# Mutational notes on a helical minibinder for the adaptor protein ClpS

The target was the ATP-dependent Clp protease adaptor ClpS from a Bacteroidota bacterium, possibly one domain of the full protein. ClpS is known for delivering proteins with certain N-terminal residues to the Clp protease for degradation.

Target sequence: MNADYINNPKMDEASSKRGGLNKFLILHNDDFHTFDYVVDALVEVCNHDSAQAEQCAYIAHYKGKCDIKKGRFDKLNVMKQELLEKELIVTIE

The site was mostly helical. It combined aromatic residues (F35, Y58, Y62), acidic ones (D36, D49, E54) and small or polar ones (S50, A51, Q52, Q55), with I59, H61 and K63 nearby. The binder was an 87-residue helical minibinder that met this surface with its first two helices.

Starting binder sequence: SSEEELKKELEEFKKEILKKLKKIHKKIDEIKKNKDKFTKEEIEKIIDEMIEIYTLLRQLPSKNRDEIRELVKEIRKKVDELVKKIQ

The predicted pose of the binder on its target:
Amino acid sequence: MNADYINNPKMDEASSKRGGLNKFLILHNDDFHTFDYVVDALVEVCNHDSAQAEQCAYIAHYKGKCDIKKGRFDKLNVMKQELLEKELIVTIE
Amino acid sequence: SSEEELKKELEEFKKEILKKLKKIHKKIDEIKKNKDKFTKEEIEKIIDEMIEIYTLLRQLPSKNRDEIRELVKEIRKKVDELVKKIQ
Repeated sequence: MNADYINNPKMDEASSKRGGLNKFLILHNDDFHTFDYVVDALVEVCNHDSAQAEQCAYIAHYKGKCDIKKGRFDKLNVMKQELLEKELIVTIE
Repeated sequence: SSEEELKKELEEFKKEILKKLKKIHKKIDEIKKNKDKFTKEEIEKIIDEMIEIYTLLRQLPSKNRDEIRELVKEIRKKVDELVKKIQ
């Protein structure tokens, strides 16, 4: 048995704990979709309630971009692909 | 029960405020196109005030009954002030 396994189980760098908590799905403003289209996409894909979805859509509209979800890359990437299929402009940062 | 009544009242309140905020957004867009009444700085402040009201709405589910009463009053006051400002 390697002593590192026993003595450092919590020192497993679990980049998962850092990586999962440090990523943001970002919605960017676009001039092609209606406000309601964007809000509906956020409710459907990101599971926002209506107040959160409207707030995010307005922030993106007026400020250029908005953080719409925080989480692990693999989970955010699924949402990103779904939003890209709806022709929204999204990134993971 | 009184818990179910509170939930229903909050949903109706949320719908009322969201409807008013959509009207405010529409007016802000008109104001931005016709920039005679407000400076750019004033418009940015109005937008920030609108966005803050959404932040307050999102806090309601986490509050107890007394906190909800006070937060509802604050939200109504902020909405009313914003409507008057942009009339």

In the starting model, binder K14 and K22 formed salt bridges with target acids, D48 paired with target K63, and H25, I28, I47, M50 and Y54 met the tyrosines. Both the structures and the binding outcomes described here were computed, not measured. Each mutant was compared with the working design, meaning the best one so far.

## 1. L10V + K22R

This double mutant was superior by the score and became the working design. Both positions lie on helix 1. Residue 10 had no steady target contact before or after. K22 had bridged target D36 and E54; R22 kept both salt bridges and also lay against target F35. Arginine's broader charged group probably suits a spot where acids sit beside an aromatic ring, although L10V was never tested separately.

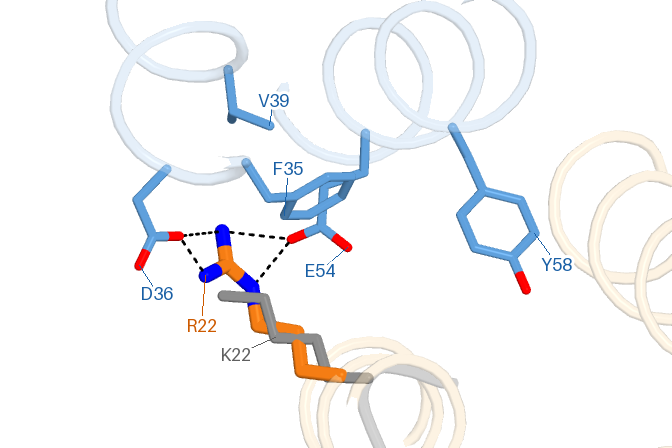
Close-up of K22R, with the old side chain gray, the new one orange and target residues F35, D36, V39, E54 and Y58 blue. The close-ups each come from a single predicted structure, whose polar contacts are dashed; the discussion ignores those that don't recur across predictions.

## 2. I28K + Y54I

The pair was computed to be strongly unfavorable, and the working design stayed as it was. I28, on helix 1, had rested on target Y62. Y54, on helix 2, had hydrogen-bonded to target E54 and covered E54 and Q55. The mutant's placement was too uncertain to read new contacts. One mutation put a charge where a nonpolar side chain had met a ring, and the other removed an aromatic, hydrogen-bonding residue; either could have done the harm.

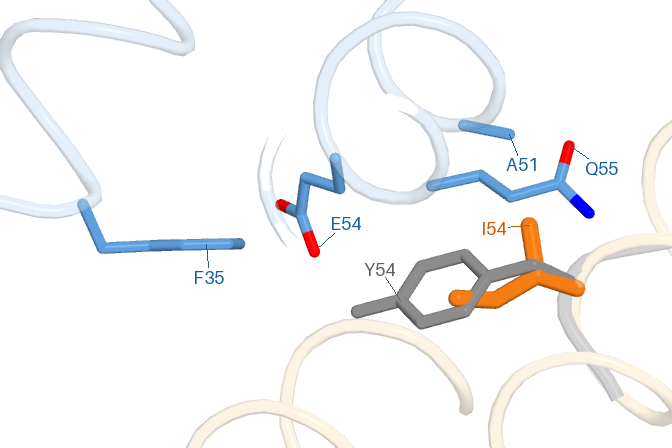
Close-up of Y54I, laid onto the earlier design's pose, with target residues F35, A51, E54 and Q55.

## 3. D29L + I47W

By the score this mutant was far inferior, so it was not carried forward. On helix 1, D29 had hydrogen-bonded to target Y62, and L29 made no steady contact. On helix 2, W47 still met Y62 and added Y58, yet nearby I28 lost its own contact with Y62. The likely cost was a polar partner for the tyrosine, which extra aromatic surface did not repay, but the two mutations were not separated.

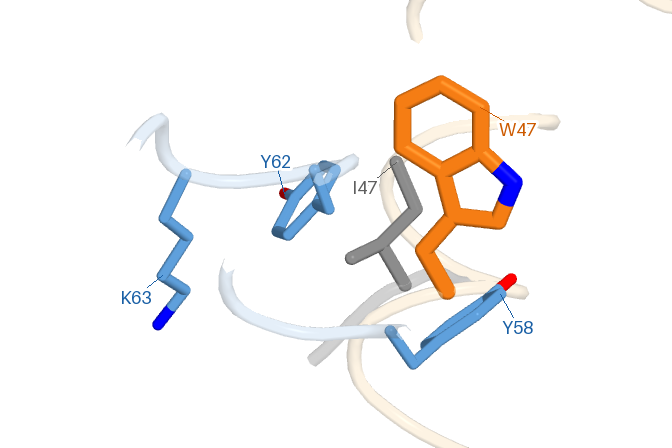
Close-up of I47W, with target residues Y58, Y62 and K63.

## 4. K32Q

This single mutation was computed to be neutral, and the working design was retained. K32, toward the end of helix 1, had lain along target Y62; the shorter Q32 made only marginal contact with it. The lysine's contact therefore seems to have contributed little.

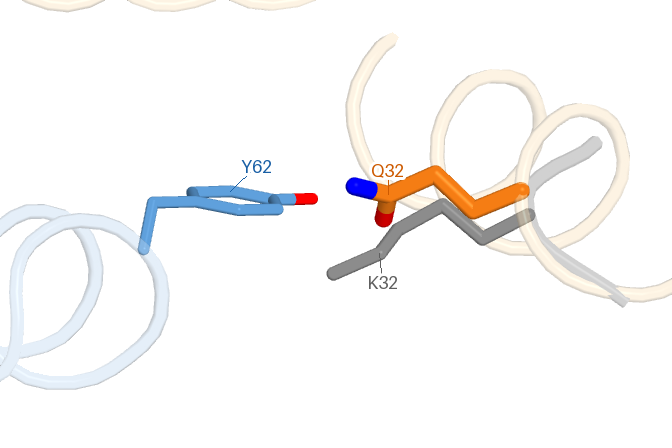
Close-up of K32Q, with target residue Y62.

## 5. I51T + R58Q

The mutant was inferior by the score and was set aside. Both residues are on helix 2. T51 kept the backbone hydrogen bond to target Q55 and the contact with I59, but no longer reached Y58. Q58 kept its hydrogen bond to Q55 and its contact with Q52, while losing A51. Both new side chains were smaller, which plausibly thinned the nonpolar contact, though the share of each is unknown.

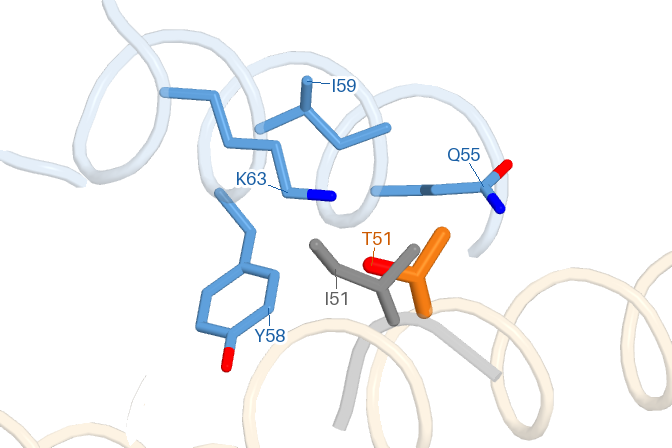
Close-up of I51T, with target residues Q55, Y58, I59 and K63.

## 6. D48A + R58H

Here the computed change was negligible, and the working design stood. On helix 2, A48 gave up the salt bridge with target K63. H58 exchanged a hydrogen bond to Q55 for one to D49, keeping Q52 but not A51. Contacts from L18 to A51, D29 to Y62 and M50 to Y58 also disappeared. So many losses would suggest a penalty, and the contacts do not explain why none appeared.

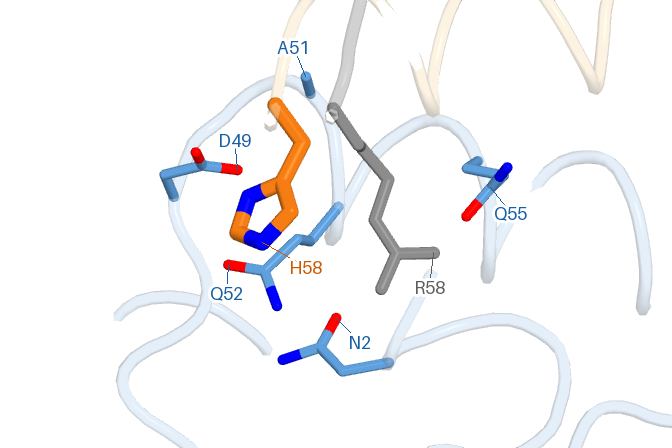
Close-up of R58H, with target residues N2, D49, A51, Q52 and Q55.

## 7. R22K + E44K

This combination was computed to be unfavorable and was dropped. K22 still touched target F35 and bridged D36, but its salt bridge with E54 was gone. Residue 44, on helix 2, had no steady contact in either form, and M50 gained one with Y62. The loss of one charge pair is a reasonable explanation, with the caveat that E44K also reversed a charge on the binder.

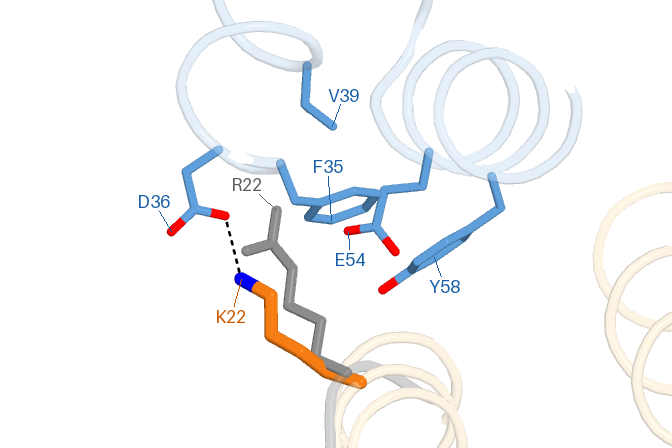
Close-up of R22K, with target residues F35, D36, V39, E54 and Y58.

## 8. L18W

By the score, this lone mutation was far inferior, and the working design remained unchanged. L18, on helix 1, had rested on target S50 and A51, two small residues. With W18 the model gave no dependable placement, so new contacts cannot be described. Tryptophan is much larger than leucine and was probably too bulky here.

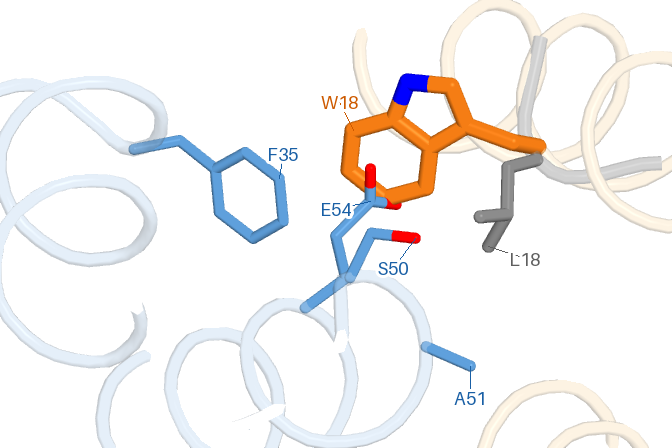
Close-up of L18W, laid onto the earlier design's pose, with target residues F35, S50, A51 and E54.

## 9. K32I + R58I

This mutant was superior by the score and replaced the working design. On helix 1, I32 kept the contact with target Y62 without a charge. On helix 2, I58 gave up arginine's hydrogen bond to Q55 but lay against A51, Q52 and Q55. Nonpolar side chains may suit these two spots better than charged ones; how the gain divided between them is unresolved.

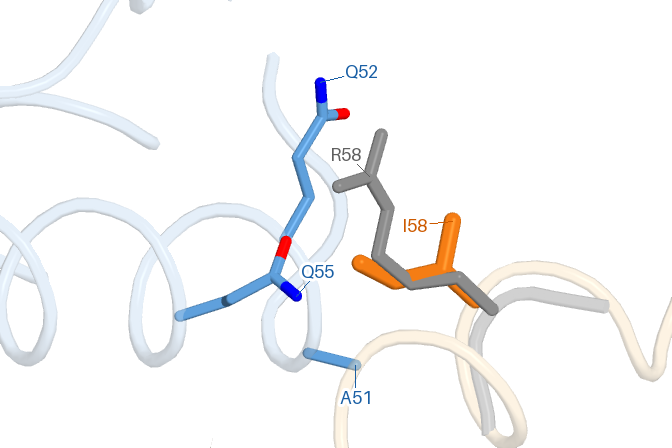
Close-up of R58I, with target residues A51, Q52 and Q55.

## 10. R22H + Y54Q

The result was computed to be highly unfavorable, leaving the working design in place. H22 held only target E54, through a hydrogen bond and close contact, losing F35 and the D36 salt bridge. Q54 still met Q55 and Y58 but lost both its contact and its hydrogen bond with E54. New backbone hydrogen bonds from L21 to Y58 and H25 to Y62 did not make up the difference. A weaker charge at 22 and a missing ring at 54 are both plausible causes.

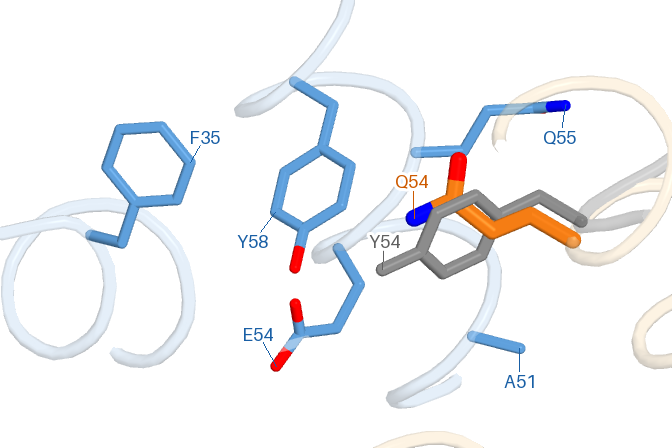
Close-up of Y54Q, with target residues F35, A51, E54, Q55 and Y58.

## 11. I47Y + M50L

This pair was far inferior by the score and went no further. Both positions are on helix 2, facing the target's tyrosines. I47 had touched Y58 and Y62, whereas Y47 kept only Y62. L50 held the same contact with Y58 that M50 had made. One lost contact hardly accounts for so large a drop, and the cause remains open.

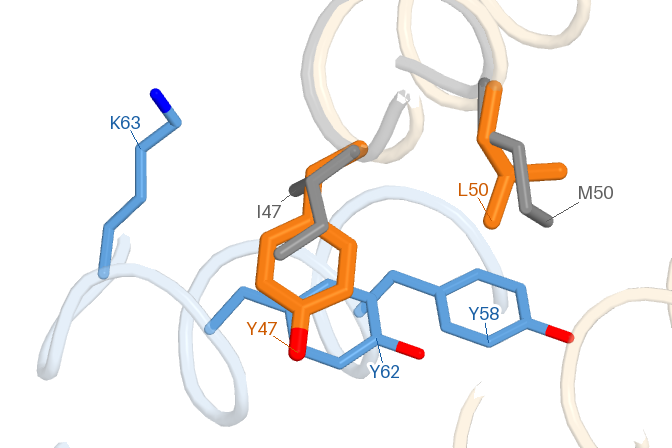
Close-up of I47Y and M50L, with target residues Y58, Y62 and K63.

## 12. I28V + I51H

A large unfavorable change was computed, and the working design was kept. V28 still rested on target Y62. H51 lost the backbone hydrogen bond to Q55 and the contacts with Q55 and Y58; it kept I59 and gained Y62 and K63. Histidine is more polar than isoleucine and probably fits this nonpolar patch poorly, though I28V was present too.

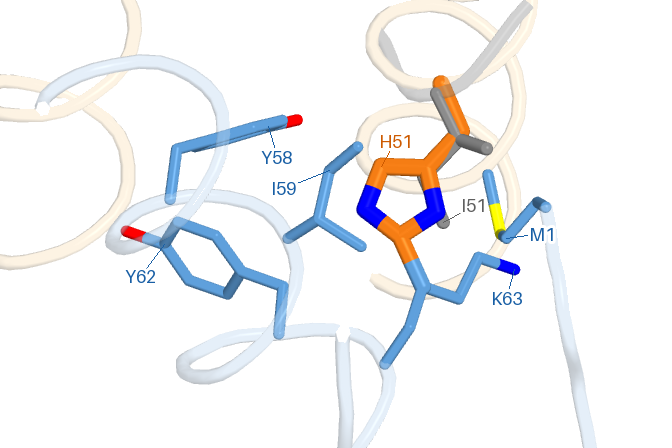
Close-up of I51H, with the old binder laid onto the new pose and target residues M1, Y58, I59, Y62 and K63.

## 13. H25I + D29F

The mutant was inferior by the score, by a wide margin, and was not adopted. Both residues are on helix 1. H25 had touched target F35, Y58 and Y62 and hydrogen-bonded to Y62, as D29 also did. No reliable placement was obtained for the mutant. Two polar side chains that had served Y62 were replaced by nonpolar ones, which may have left the tyrosine without a partner.

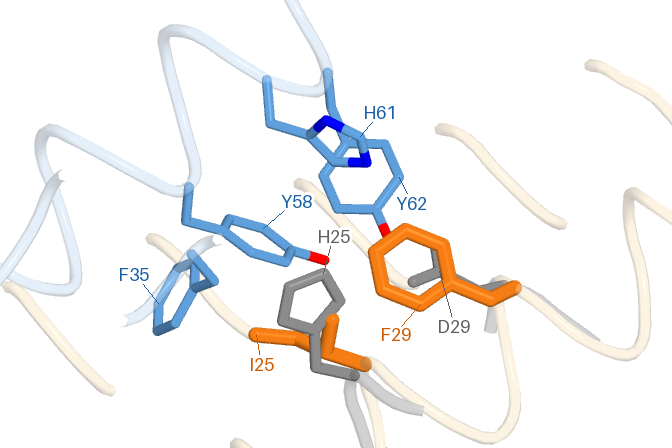
Close-up of H25I and D29F, laid onto the earlier design's pose, with target residues F35, Y58, H61 and Y62.

## 14. I32L

This mutation was computed to be neutral, so I32 stayed in the working design. Both side chains rested on target Y62. Leucine and isoleucine are alike in size and polarity, and this contact apparently did not distinguish between them.

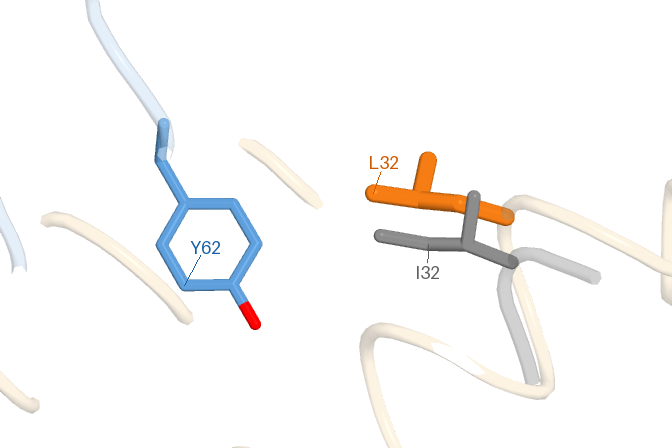
Close-up of I32L, with target residue Y62.

## 15. H25M

On its own, this mutation was superior by the score, and M25 entered the working design. M25 kept contact with target F35, Y58 and Y62, and its backbone now hydrogen-bonded to Y62. The I47 backbone gained a hydrogen bond to Y58, while I51 lost its side-chain contact with Q55. Methionine's flexible, nonpolar side chain is probably a good match for a cluster of aromatic rings.

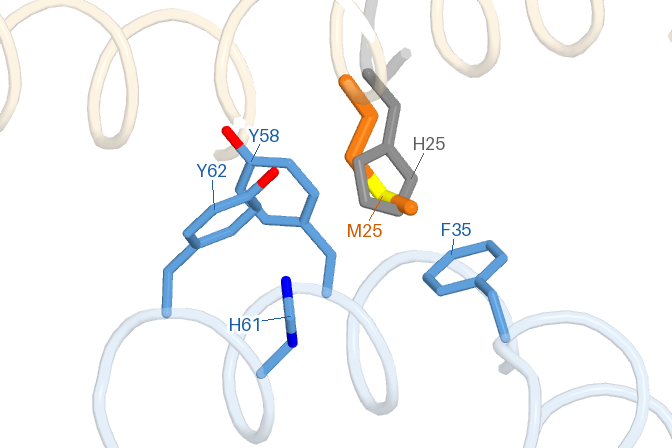
Close-up of H25M, with target residues F35, Y58, H61 and Y62.

## 16. Y54W + I58L

This double mutant was computed to be very unfavorable, and the working design was unaltered. W54 still met target E54, Q55 and Y58 and added A51, but the hydrogen bond to E54 was gone. L58 kept A51 and Q52 but lost Q55, and D29 no longer hydrogen-bonded to H61. Tryptophan is aromatic but lacks tyrosine's hydroxyl, a likely part of the loss; the share due to I58L is unknown.

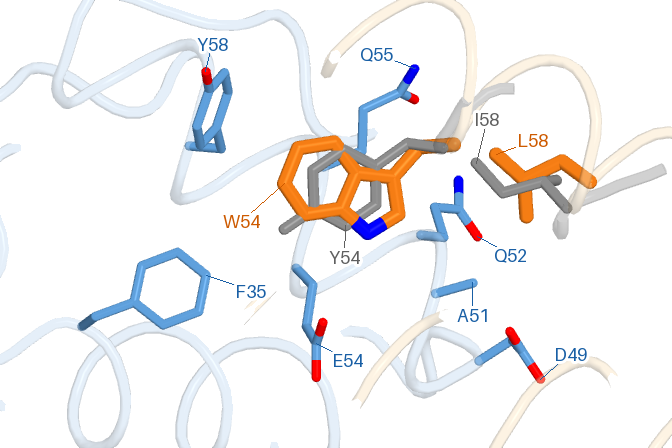
Close-up of Y54W and I58L, with target residues F35, D49, A51, Q52, E54, Q55 and Y58.

## 17. R22K + D29M

By the score the pair was far inferior, and it was rejected. R22 had bridged target D36 and E54 and covered F35, while D29 had hydrogen-bonded to H61 and Y62. The mutant had no trustworthy placement. K22 would retain the positive charge, but M29 cannot replace aspartate's charged, hydrogen-bonding group, so losing D29 may have mattered more.

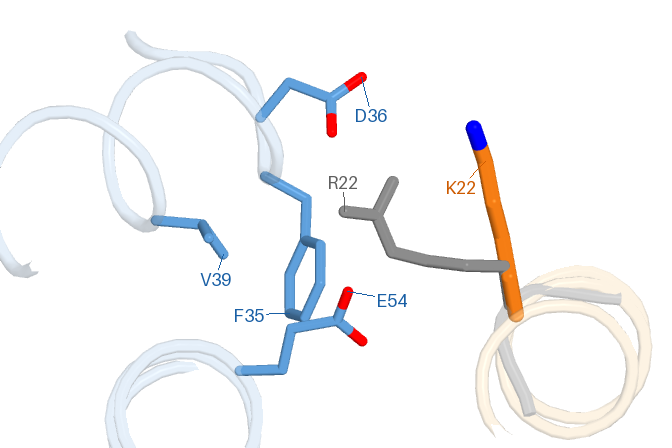
Close-up of R22K, laid onto the earlier design's pose, with target residues F35, D36, V39 and E54.

## The best design and what the target wants

The best design overall was the H25M mutant, which also carried L10V, K22R, K32I and R58I. It was predicted to be far superior to the starting binder, with a confidently modelled interface.

Final binder sequence: SSEEELKKEVEEFKKEILKKLRKIMKKIDEIIKNKDKFTKEEIEKIIDEMIEIYTLLIQLPSKNRDEIRELVKEIRKKVDELVKKIQ

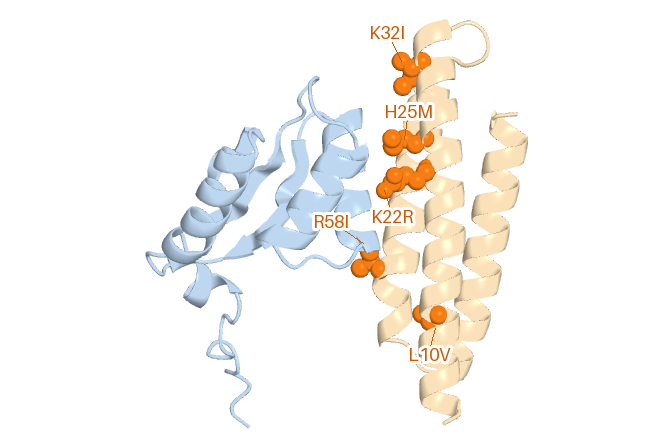
The whole final complex, with the target pale blue, the binder pale orange and the side chains that differ from the start shown as orange spheres.

The predictions favored a binder that answers the acids and the aromatic rings of this site separately. At position 22, arginine was preferred for target D36, E54 and F35; both lysine and histidine appeared only in losing pairs after it was introduced. At 25, methionine suited F35, Y58 and Y62, and this was shown by a single mutation.

Position 29 favored aspartate, which hydrogen-bonds to Y62 and, in the final model, H61. Leucine, phenylalanine and methionine there all belonged to far inferior mutants, each with a second mutation. Position 54 favored tyrosine, which combines a ring with a hydrogen bond to E54; isoleucine, glutamine and tryptophan all fared badly, again in pairs.

On helix 2, isoleucine at 51 was favored over threonine or histidine, and isoleucine at 58 suited A51, Q52 and Q55, with the same doubt about partners. I47 and M50 are best left alone, although the reason is unclear. Position 32 needs little more than a modest side chain near Y62, since glutamine for lysine and leucine for isoleucine were both neutral.

The clearest thing to avoid is tryptophan at 18, beside the small target residues S50 and A51. A charge at 28, against Y62, is also a poor prospect, though it was tried only alongside Y54I. The salt bridge from D48 to K63 may be dispensable, while the one from K14 to D49 was never tested.